The target is ribonuclease VapC from Methylocystis heyeri.

Target sequence: MLTPFVVDASFAASWFLPDEANPATTALGRQAAREPPLMPSLFLHEMRSLFVMAARRGRGSKDDMLQQLDVVEKLYGKHAGSGDGLAIARLAFKHNLTSYDATYLALALDHEAPLATLDKALAAAAKAEGVTVLGPLGAS

Starting minibinder sequence: SEEEIEKRLQKALYRLMDVVVESKLTTPEIKKLIKELLKLLDKIEGGDDDALDAFVEVIEKLEEAVKQ

Modelled complex:
């Protein structure tokens, strides 16, 4: 029985940016293709920034980055909301996270869901809160 | 029905995601097919129901192209 997981932008980038292709995240990408993962509204803002910055840094053409971003926007135009701002801020203070990272952790706690992230600080905070971390950072 | 069309579209979008995840390299053929799919999605959102059948045909071509 598949359980929905929360995905952050760092993990999702490995699915959509060709130079970030990662065998350790591919199985969860196939799961996400069958059952949409959870993400906050912040997710699309972060993905837009990632693709714009990738193009600016020469990691692919602007047209290629826009095409991949258009795929992301069409797949994930609906989201799980923005979360409780005070709960997010408390997690950010507790774990010395950015508010953006704490948003993902809060969503995982609210849904009692595992978290897929390639961000080491977020993964460590998730483990400290008893949230299962999926992907390569969960194995260690 | 409109509900059946939405379910077919959602299934087709998940097939697109599966192909994108499996593709390690973007070849010119794959880029062209994805561009066609994105244009068809715009037509479907604009109410062109025939575009959904075309979308399914193109996604099948994309799935074949990724397997090579």
């Amino acid at each position: 029985m598949l359980t929905p997981f929360v995905v952050d932008a760092s993990f999702a980038a490995s699915w959509f940016l060709p130079d970030e292709a990662n065998p350790a995240t591919t199985a969860l990408g196939r799961q996400a293709a069958r059952e949409p993962p959870l993400m906050p509204s912040l997710f699309l803002h972060e993905m837009r920034s990632l693709f714009v910055m990738a193009a600016r840094r020469g990691r692919g053409s602007k047209d290629d980055m826009l095409q991949q971003l258009d795929v992301v926007e069409k797949l994930y135009g609906k989201h799980a909301g923005s979360g409780d701002g005070l709960a997010i801020a408390r997690l950010a203070f507790k774990h010395n996270l950015t508010s953006y990272d704490a948003t993902y952790l809060a969503l995982a706690l609210d849904h009692e869901a595992p978290l897929a992230t390639l961000d080491k600080a977020l993964a460590a905070a998730a483990k400290a809160e008893g949230v299962t971390v999926l992907g390569p950072l969960g194995a260690s | 029905s409109e509900e059946e069309i939405e379910k077919r579209l959602q299934k087709a979008l998940y097939r697109l995601m599966d192909v994108v995840v499996e593709s390690k390299l973007t070849t010119p053929e794959i880029k062209k097919l994805i561009k066609e799919l994105l244009k068809l999605l715009d037509k479907i959102e604009g109410g062109d129901d025939d575009a959904l059948d075309a979308f399914v045909e193109v996604i099948e071509k994309l799935e074949e192209a990724v397997k090579q």

All structures and binding changes described here are computed predictions, and none has been measured.

Round 1 makes K35I and L38V in the binder's second helix, and predicted binding is greatly reduced. In the starting design, binder Leu38 rests against target Asp70, Val71 and Lys74, while Lys35 only grazes target Gln67. The mutant cannot be placed reliably on the target. A shorter side chain at 38 may leave a gap, but the two effects cannot be separated. The starting design remains the template.

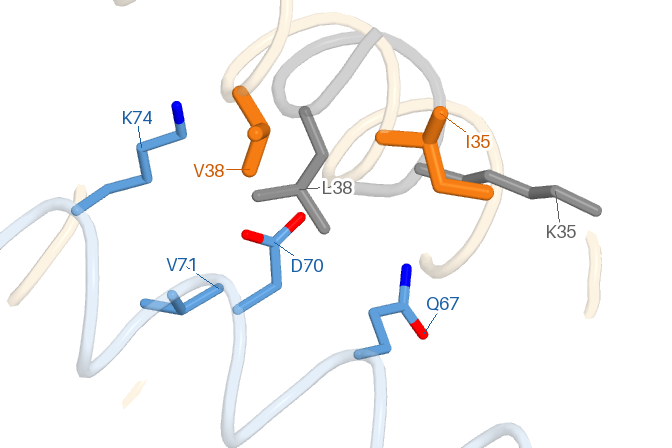
K35I and L38V beside target Gln67, Asp70, Val71 and Lys74, with old side chains gray, new ones orange and target residues blue. Only one of the repeated predictions is pictured each time, with dashes for its possible hydrogen bonds; the discussion ignores those that don't recur across predictions.

Round 2 pairs K24E with L41I, leaving computed binding about level. In the binder's loop, Lys24 touches target Ala21, whereas Glu24 only brushes target Pro18. On helix 2, isoleucine keeps leucine's contact with target Lys74, as is plausible for a similar nonpolar side chain. Neither mutation is kept.

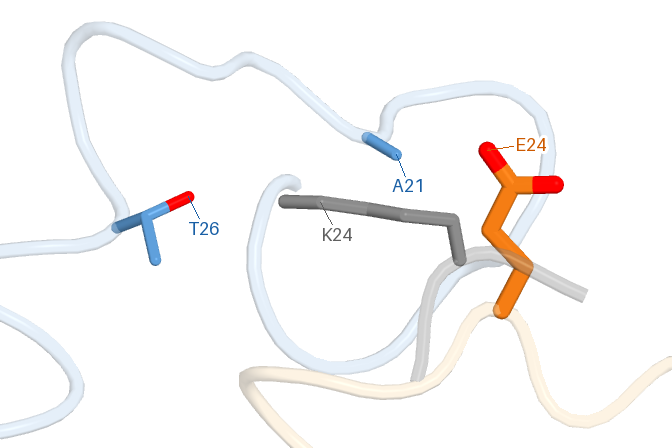
K24E with target Ala21 and Thr26.

Round 3 tries E22Y on helix 1, and the predicted effect is neutral. Binder Glu22 forms a salt bridge with target Arg30. Tyrosine instead lies against that arginine and hydrogen-bonds to it, while binder Asp18 takes over the salt bridge, which may explain the even trade. The template keeps Glu22.

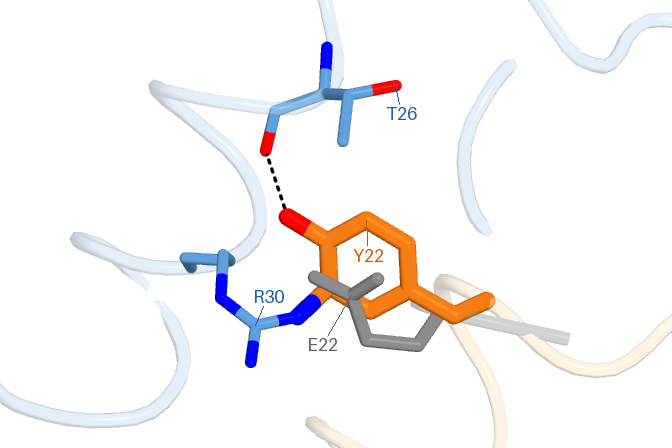
E22Y with target Thr26 and Arg30.

In round 4, Y14S on helix 1 is predicted to stabilize the complex. The binder's tyrosine lies on target Ala33 and Pro36, while serine hydrogen-bonds to the Ala33 backbone. A small polar group may suit this spot because it can reach the main chain without a ring to accommodate. Target Lys74 also trades its contact with binder Leu38 for one with Glu45. Y14S enters the template.

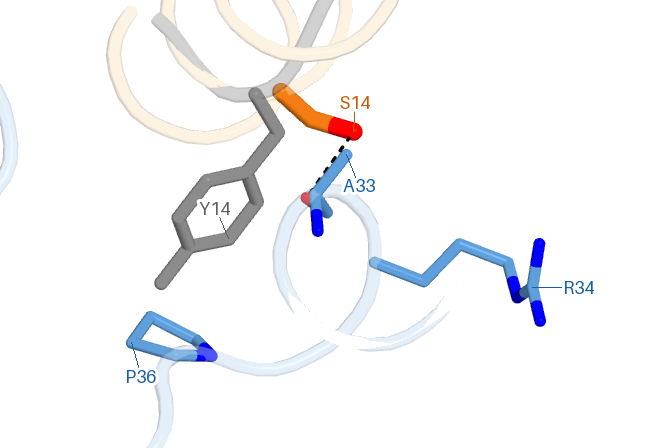
Y14S with target Ala33, Arg34 and Pro36.

Round 5 makes L41A on helix 2, and predicted binding is essentially unchanged. Alanine still touches target Lys74, although binder Met17 loses contact with target Gly29. Together with round 2, this suggests that size matters little at position 41. Leucine stays.

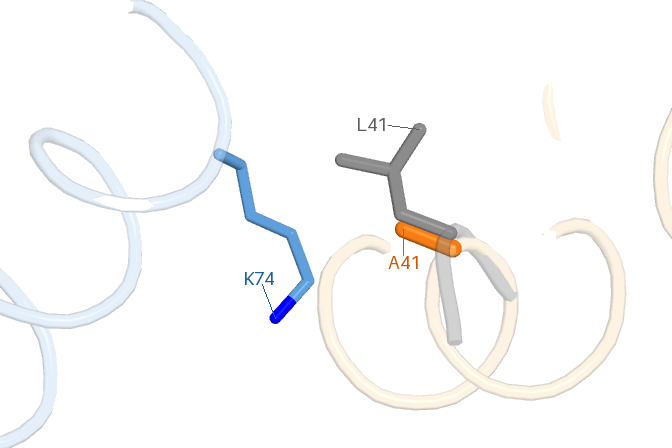
L41A with target Lys74.

Round 6 combines K24R and T26G in the binder's loop, and the result is expected to be a stronger binder. In the current template, Lys24 touches target Trp15, Pro18 and Ala21. Arg24 keeps these contacts, adds target Phe16 and Leu17, and hydrogen-bonds to the backbone of target Ser14 and Trp15, while its own backbone bonds to target Gln68. Nearby, binder Val21 gains contact with target Trp15, and binder Leu25 with target Asp64.

Arginine's flat, multi-donor tip seems well suited to this stretch of backbone. Binder position 26 has no lasting target contact before or after, but glycine could help the loop adjust, so the credit belongs to the pair. Both are carried forward.

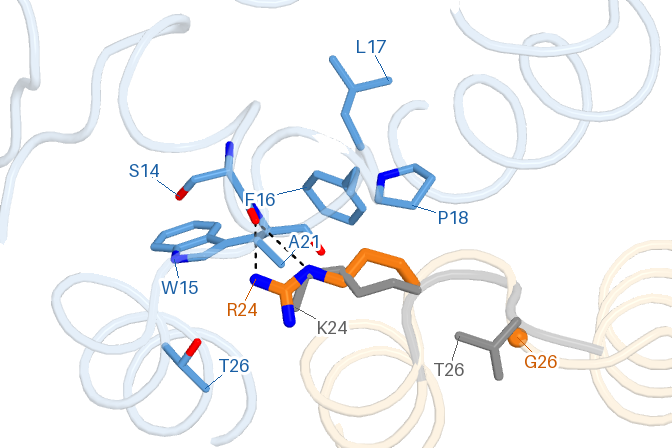
K24R and T26G with target Ser14, Trp15, Phe16, Leu17, Pro18, Ala21 and Thr26.

With G46A in round 7, computed binding holds steady. Neither glycine nor alanine engages the target consistently from this helix 2 position, and the mutation is dropped.

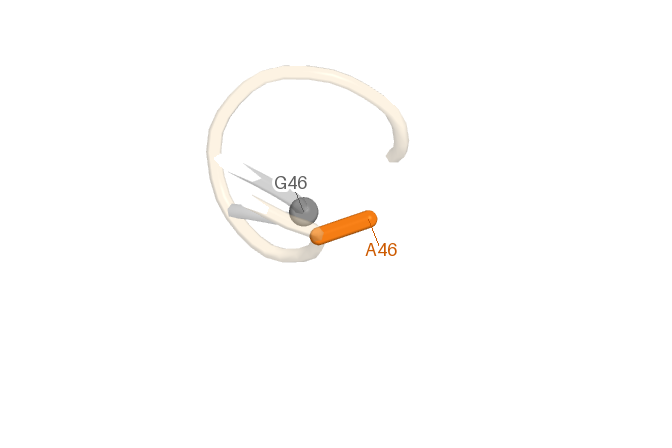
G46A, with no target residue near enough to draw.

Round 8 introduces M17W on helix 1, and computed binding goes down sharply. Binder Met17 nestles among target Trp15, Phe16, Gly29, Ala32, Ala33 and Leu75. Tryptophan reaches most of these, adds target Tyr76 and hydrogen-bonds to the Gly29 backbone. However, target Trp15 loses both its contact with binder Val21 and its backbone hydrogen bond from binder Arg24. The rigid ring probably disturbs its neighbors in a hydrophobic site that flexible methionine fits well. Met17 stays.

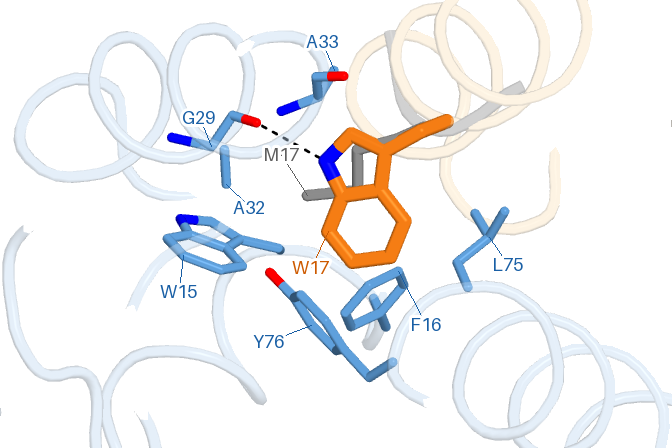
M17W among target Trp15, Phe16, Gly29, Ala32, Ala33, Leu75 and Tyr76.

In round 9, I34W is predicted to destabilize the complex severely. Binder Ile34, on helix 2, sits against target Gln67. The mutant yields no trustworthy bound arrangement, so a lack of room for tryptophan is only a plausible guess. The template keeps isoleucine.

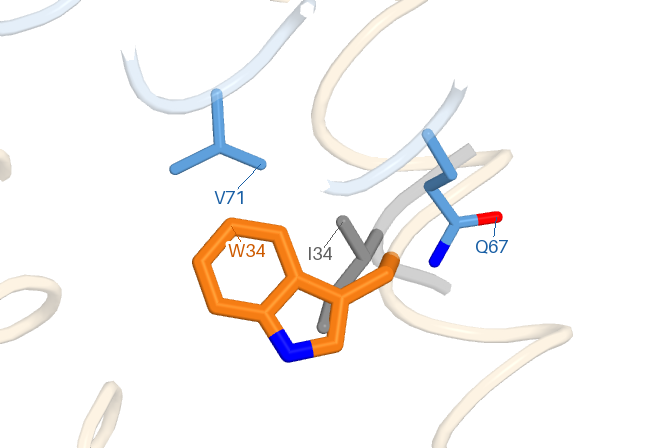
I34W with target Gln67 and Val71.

Round 10 tests D18F on helix 1, with no appreciable predicted effect. Binder Asp18 only skims target Arg30 and Ala33. Phenylalanine settles against Arg30, and binder Leu13 gains contact with target Lys74, but these additions apparently count for little. The mutation is not adopted.

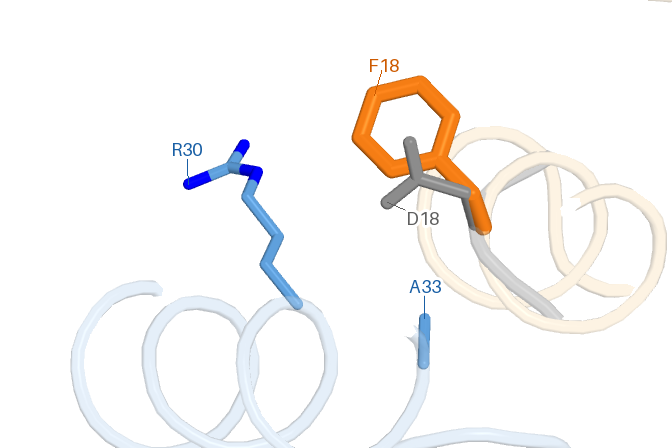
D18F with target Arg30 and Ala33.

Round 11 makes I44Y on helix 2, and predicted binding is improved. Neither side chain has a persistent target contact, and the one new feature, binder Asp42 approaching the like-charged target Asp70, would ordinarily be unfavorable. The contacts do not explain the gain. Tyr44 joins the template.

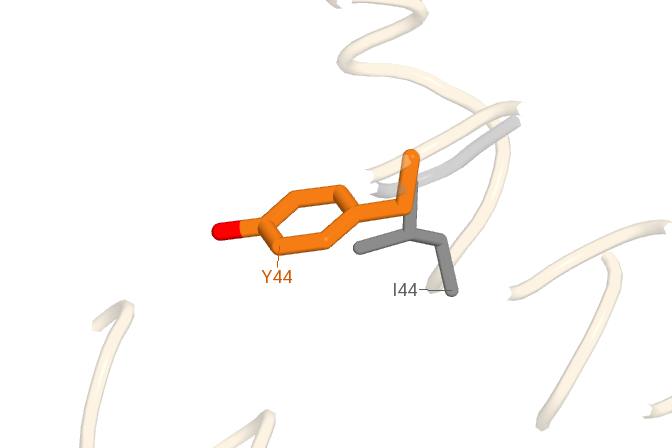
I44Y, with no target residue close enough to show.

Round 12 combines L13E and K61Q, and the predicted effect is negative. On helix 1, Glu13 touches target Leu75 as leucine does, but places a charge against a nonpolar partner, a likely cost. Binder Met17 exchanges target Gly29 for Tyr76, and binder Leu38 regains target Lys74. Position 61, on helix 3, has no regular target contact in either form, though an indirect effect is possible. Both mutations are discarded.

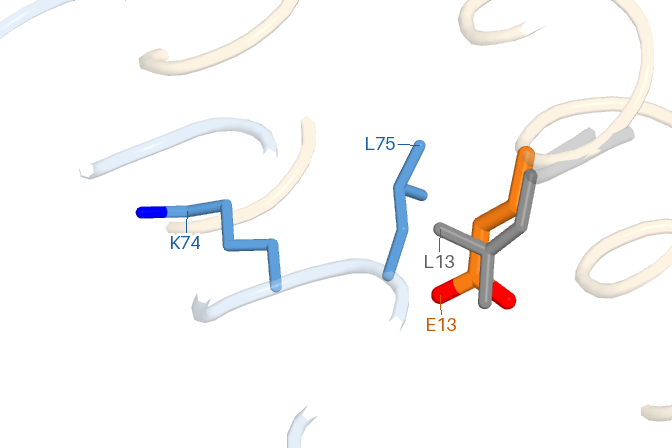
L13E with target Lys74 and Leu75.

Round 13 pairs L13E with V21I, and this design is expected to be a weaker binder. On helix 1, Ile21 keeps valine's contacts with target Trp15 and Gly29 and adds Arg30. Binder Glu13 again meets target Leu75, and binder Met17 shifts as in round 12. The repetition points to L13E as the liability, although it is never tested alone. The template is unchanged.

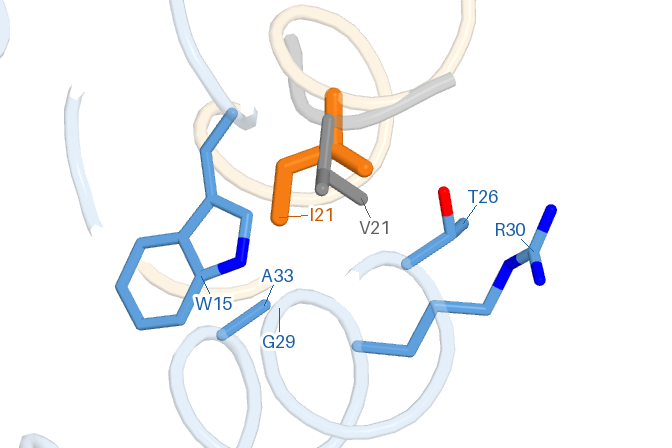
V21I with target Trp15, Thr26, Gly29, Arg30 and Ala33.

With D18E and R24E in round 14's place comes nothing yet: round 14 makes only E57R, and predicted binding is about the same. This helix 3 position makes no sustained target contact with either charge, and Glu57 is retained.

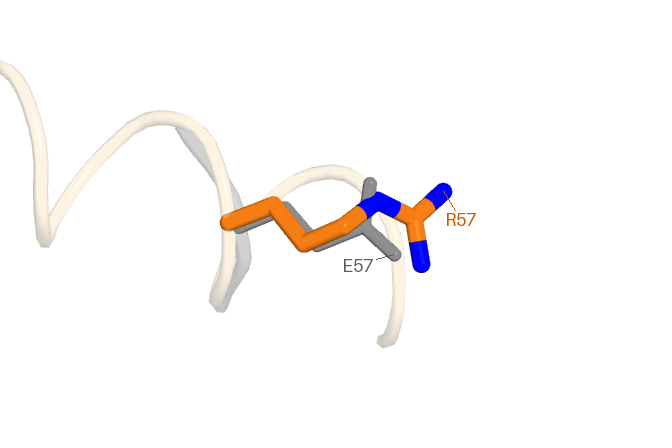
E57R, with no target residue within drawing range.

Round 15 makes D18E and R24E, and computed binding goes down. Binder position 18 stays marginal, grazing target Ala33. Glu24 loses the whole arginine network, which in this template includes a hydrogen bond to target Thr26. Binder Met17, Val20 and Leu25 also lose target Gly29, Val71 and Pro18, respectively. Glutamate's side chain cannot donate hydrogen bonds to backbone carbonyls. Since the round 2 variant tolerates it in place of lysine, the likely cost is the missing arginine more than the negative charge, though D18E may contribute. Neither is kept.

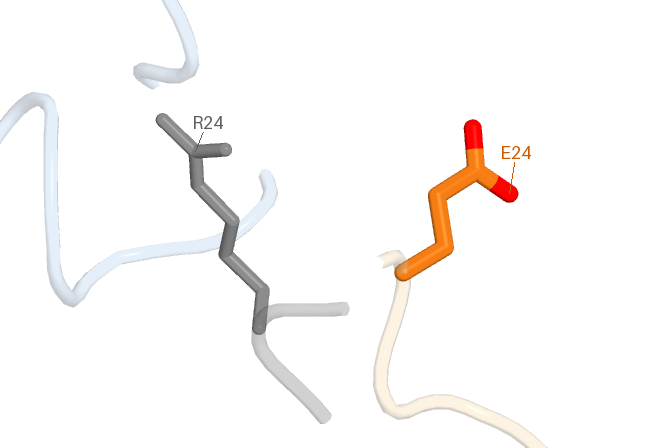
R24E, with the old binder laid onto the new pose and no target residue near enough to draw.

In round 16, E22T leaves predicted binding effectively unchanged. Threonine touches target Arg30 without a salt bridge, and binder Asp18 supplies one, as in round 3. Binder Arg24 loses its backbone hydrogen bond to target Gln68 at no evident net cost. Glu22 stays.

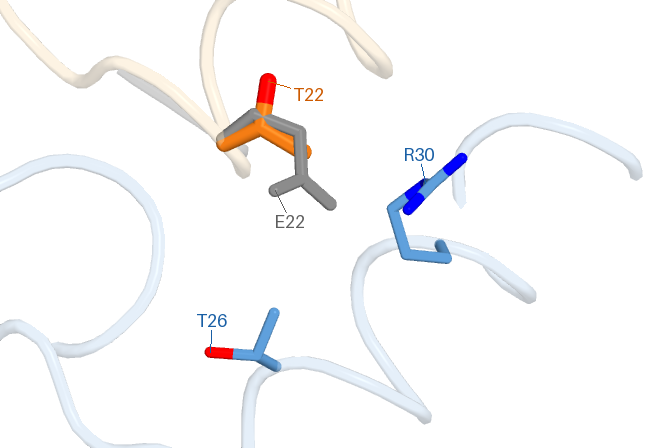
E22T with target Thr26 and Arg30.

The best design is the template from round 11, carrying Y14S, K24R, T26G and I44Y. It is expected to be a much stronger binder than the starting design, and its interface is modelled with confidence.

Final sequence: SEEEIEKRLQKALSRLMDVVVESRLGTPEIKKLIKELLKLLDKYEGGDDDALDAFVEVIEKLEEAVKQ

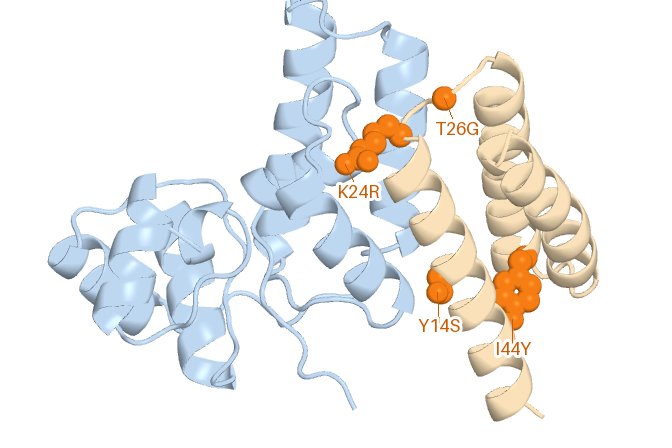
The final complex, with the target pale blue, the binder pale orange and the side chains that differ from the start as orange spheres.

The predictions favor a binder whose first helix offers moderately sized nonpolar side chains, Leu13, Met17, Val20 and Val21, to the target patch around Trp15, Phe16, Gly29, Ala33 and Leu75. Beside this core they favor hydrogen bonds to the target backbone: a small serine at binder position 14 for target Ala33, and an arginine at 24, introduced together with Gly26, for target Ser14 and Trp15. On helix 2, aliphatic Ile34 and Leu38 cover target Gln67, Asp70 and Val71, and Tyr44 is favored for unclear reasons. Binder Glu22, Lys31 and Asp42 form salt bridges with target Arg30, Asp64 and Lys74, respectively, though the first is replaceable.

Binder positions 18, 22, 41, 46 and 57 tolerate the single mutations tried, without predicted gain. The predictions argue against tryptophan at 17 or 34, against K35I with L38V and, less directly, against glutamate at 13 or giving up Arg24.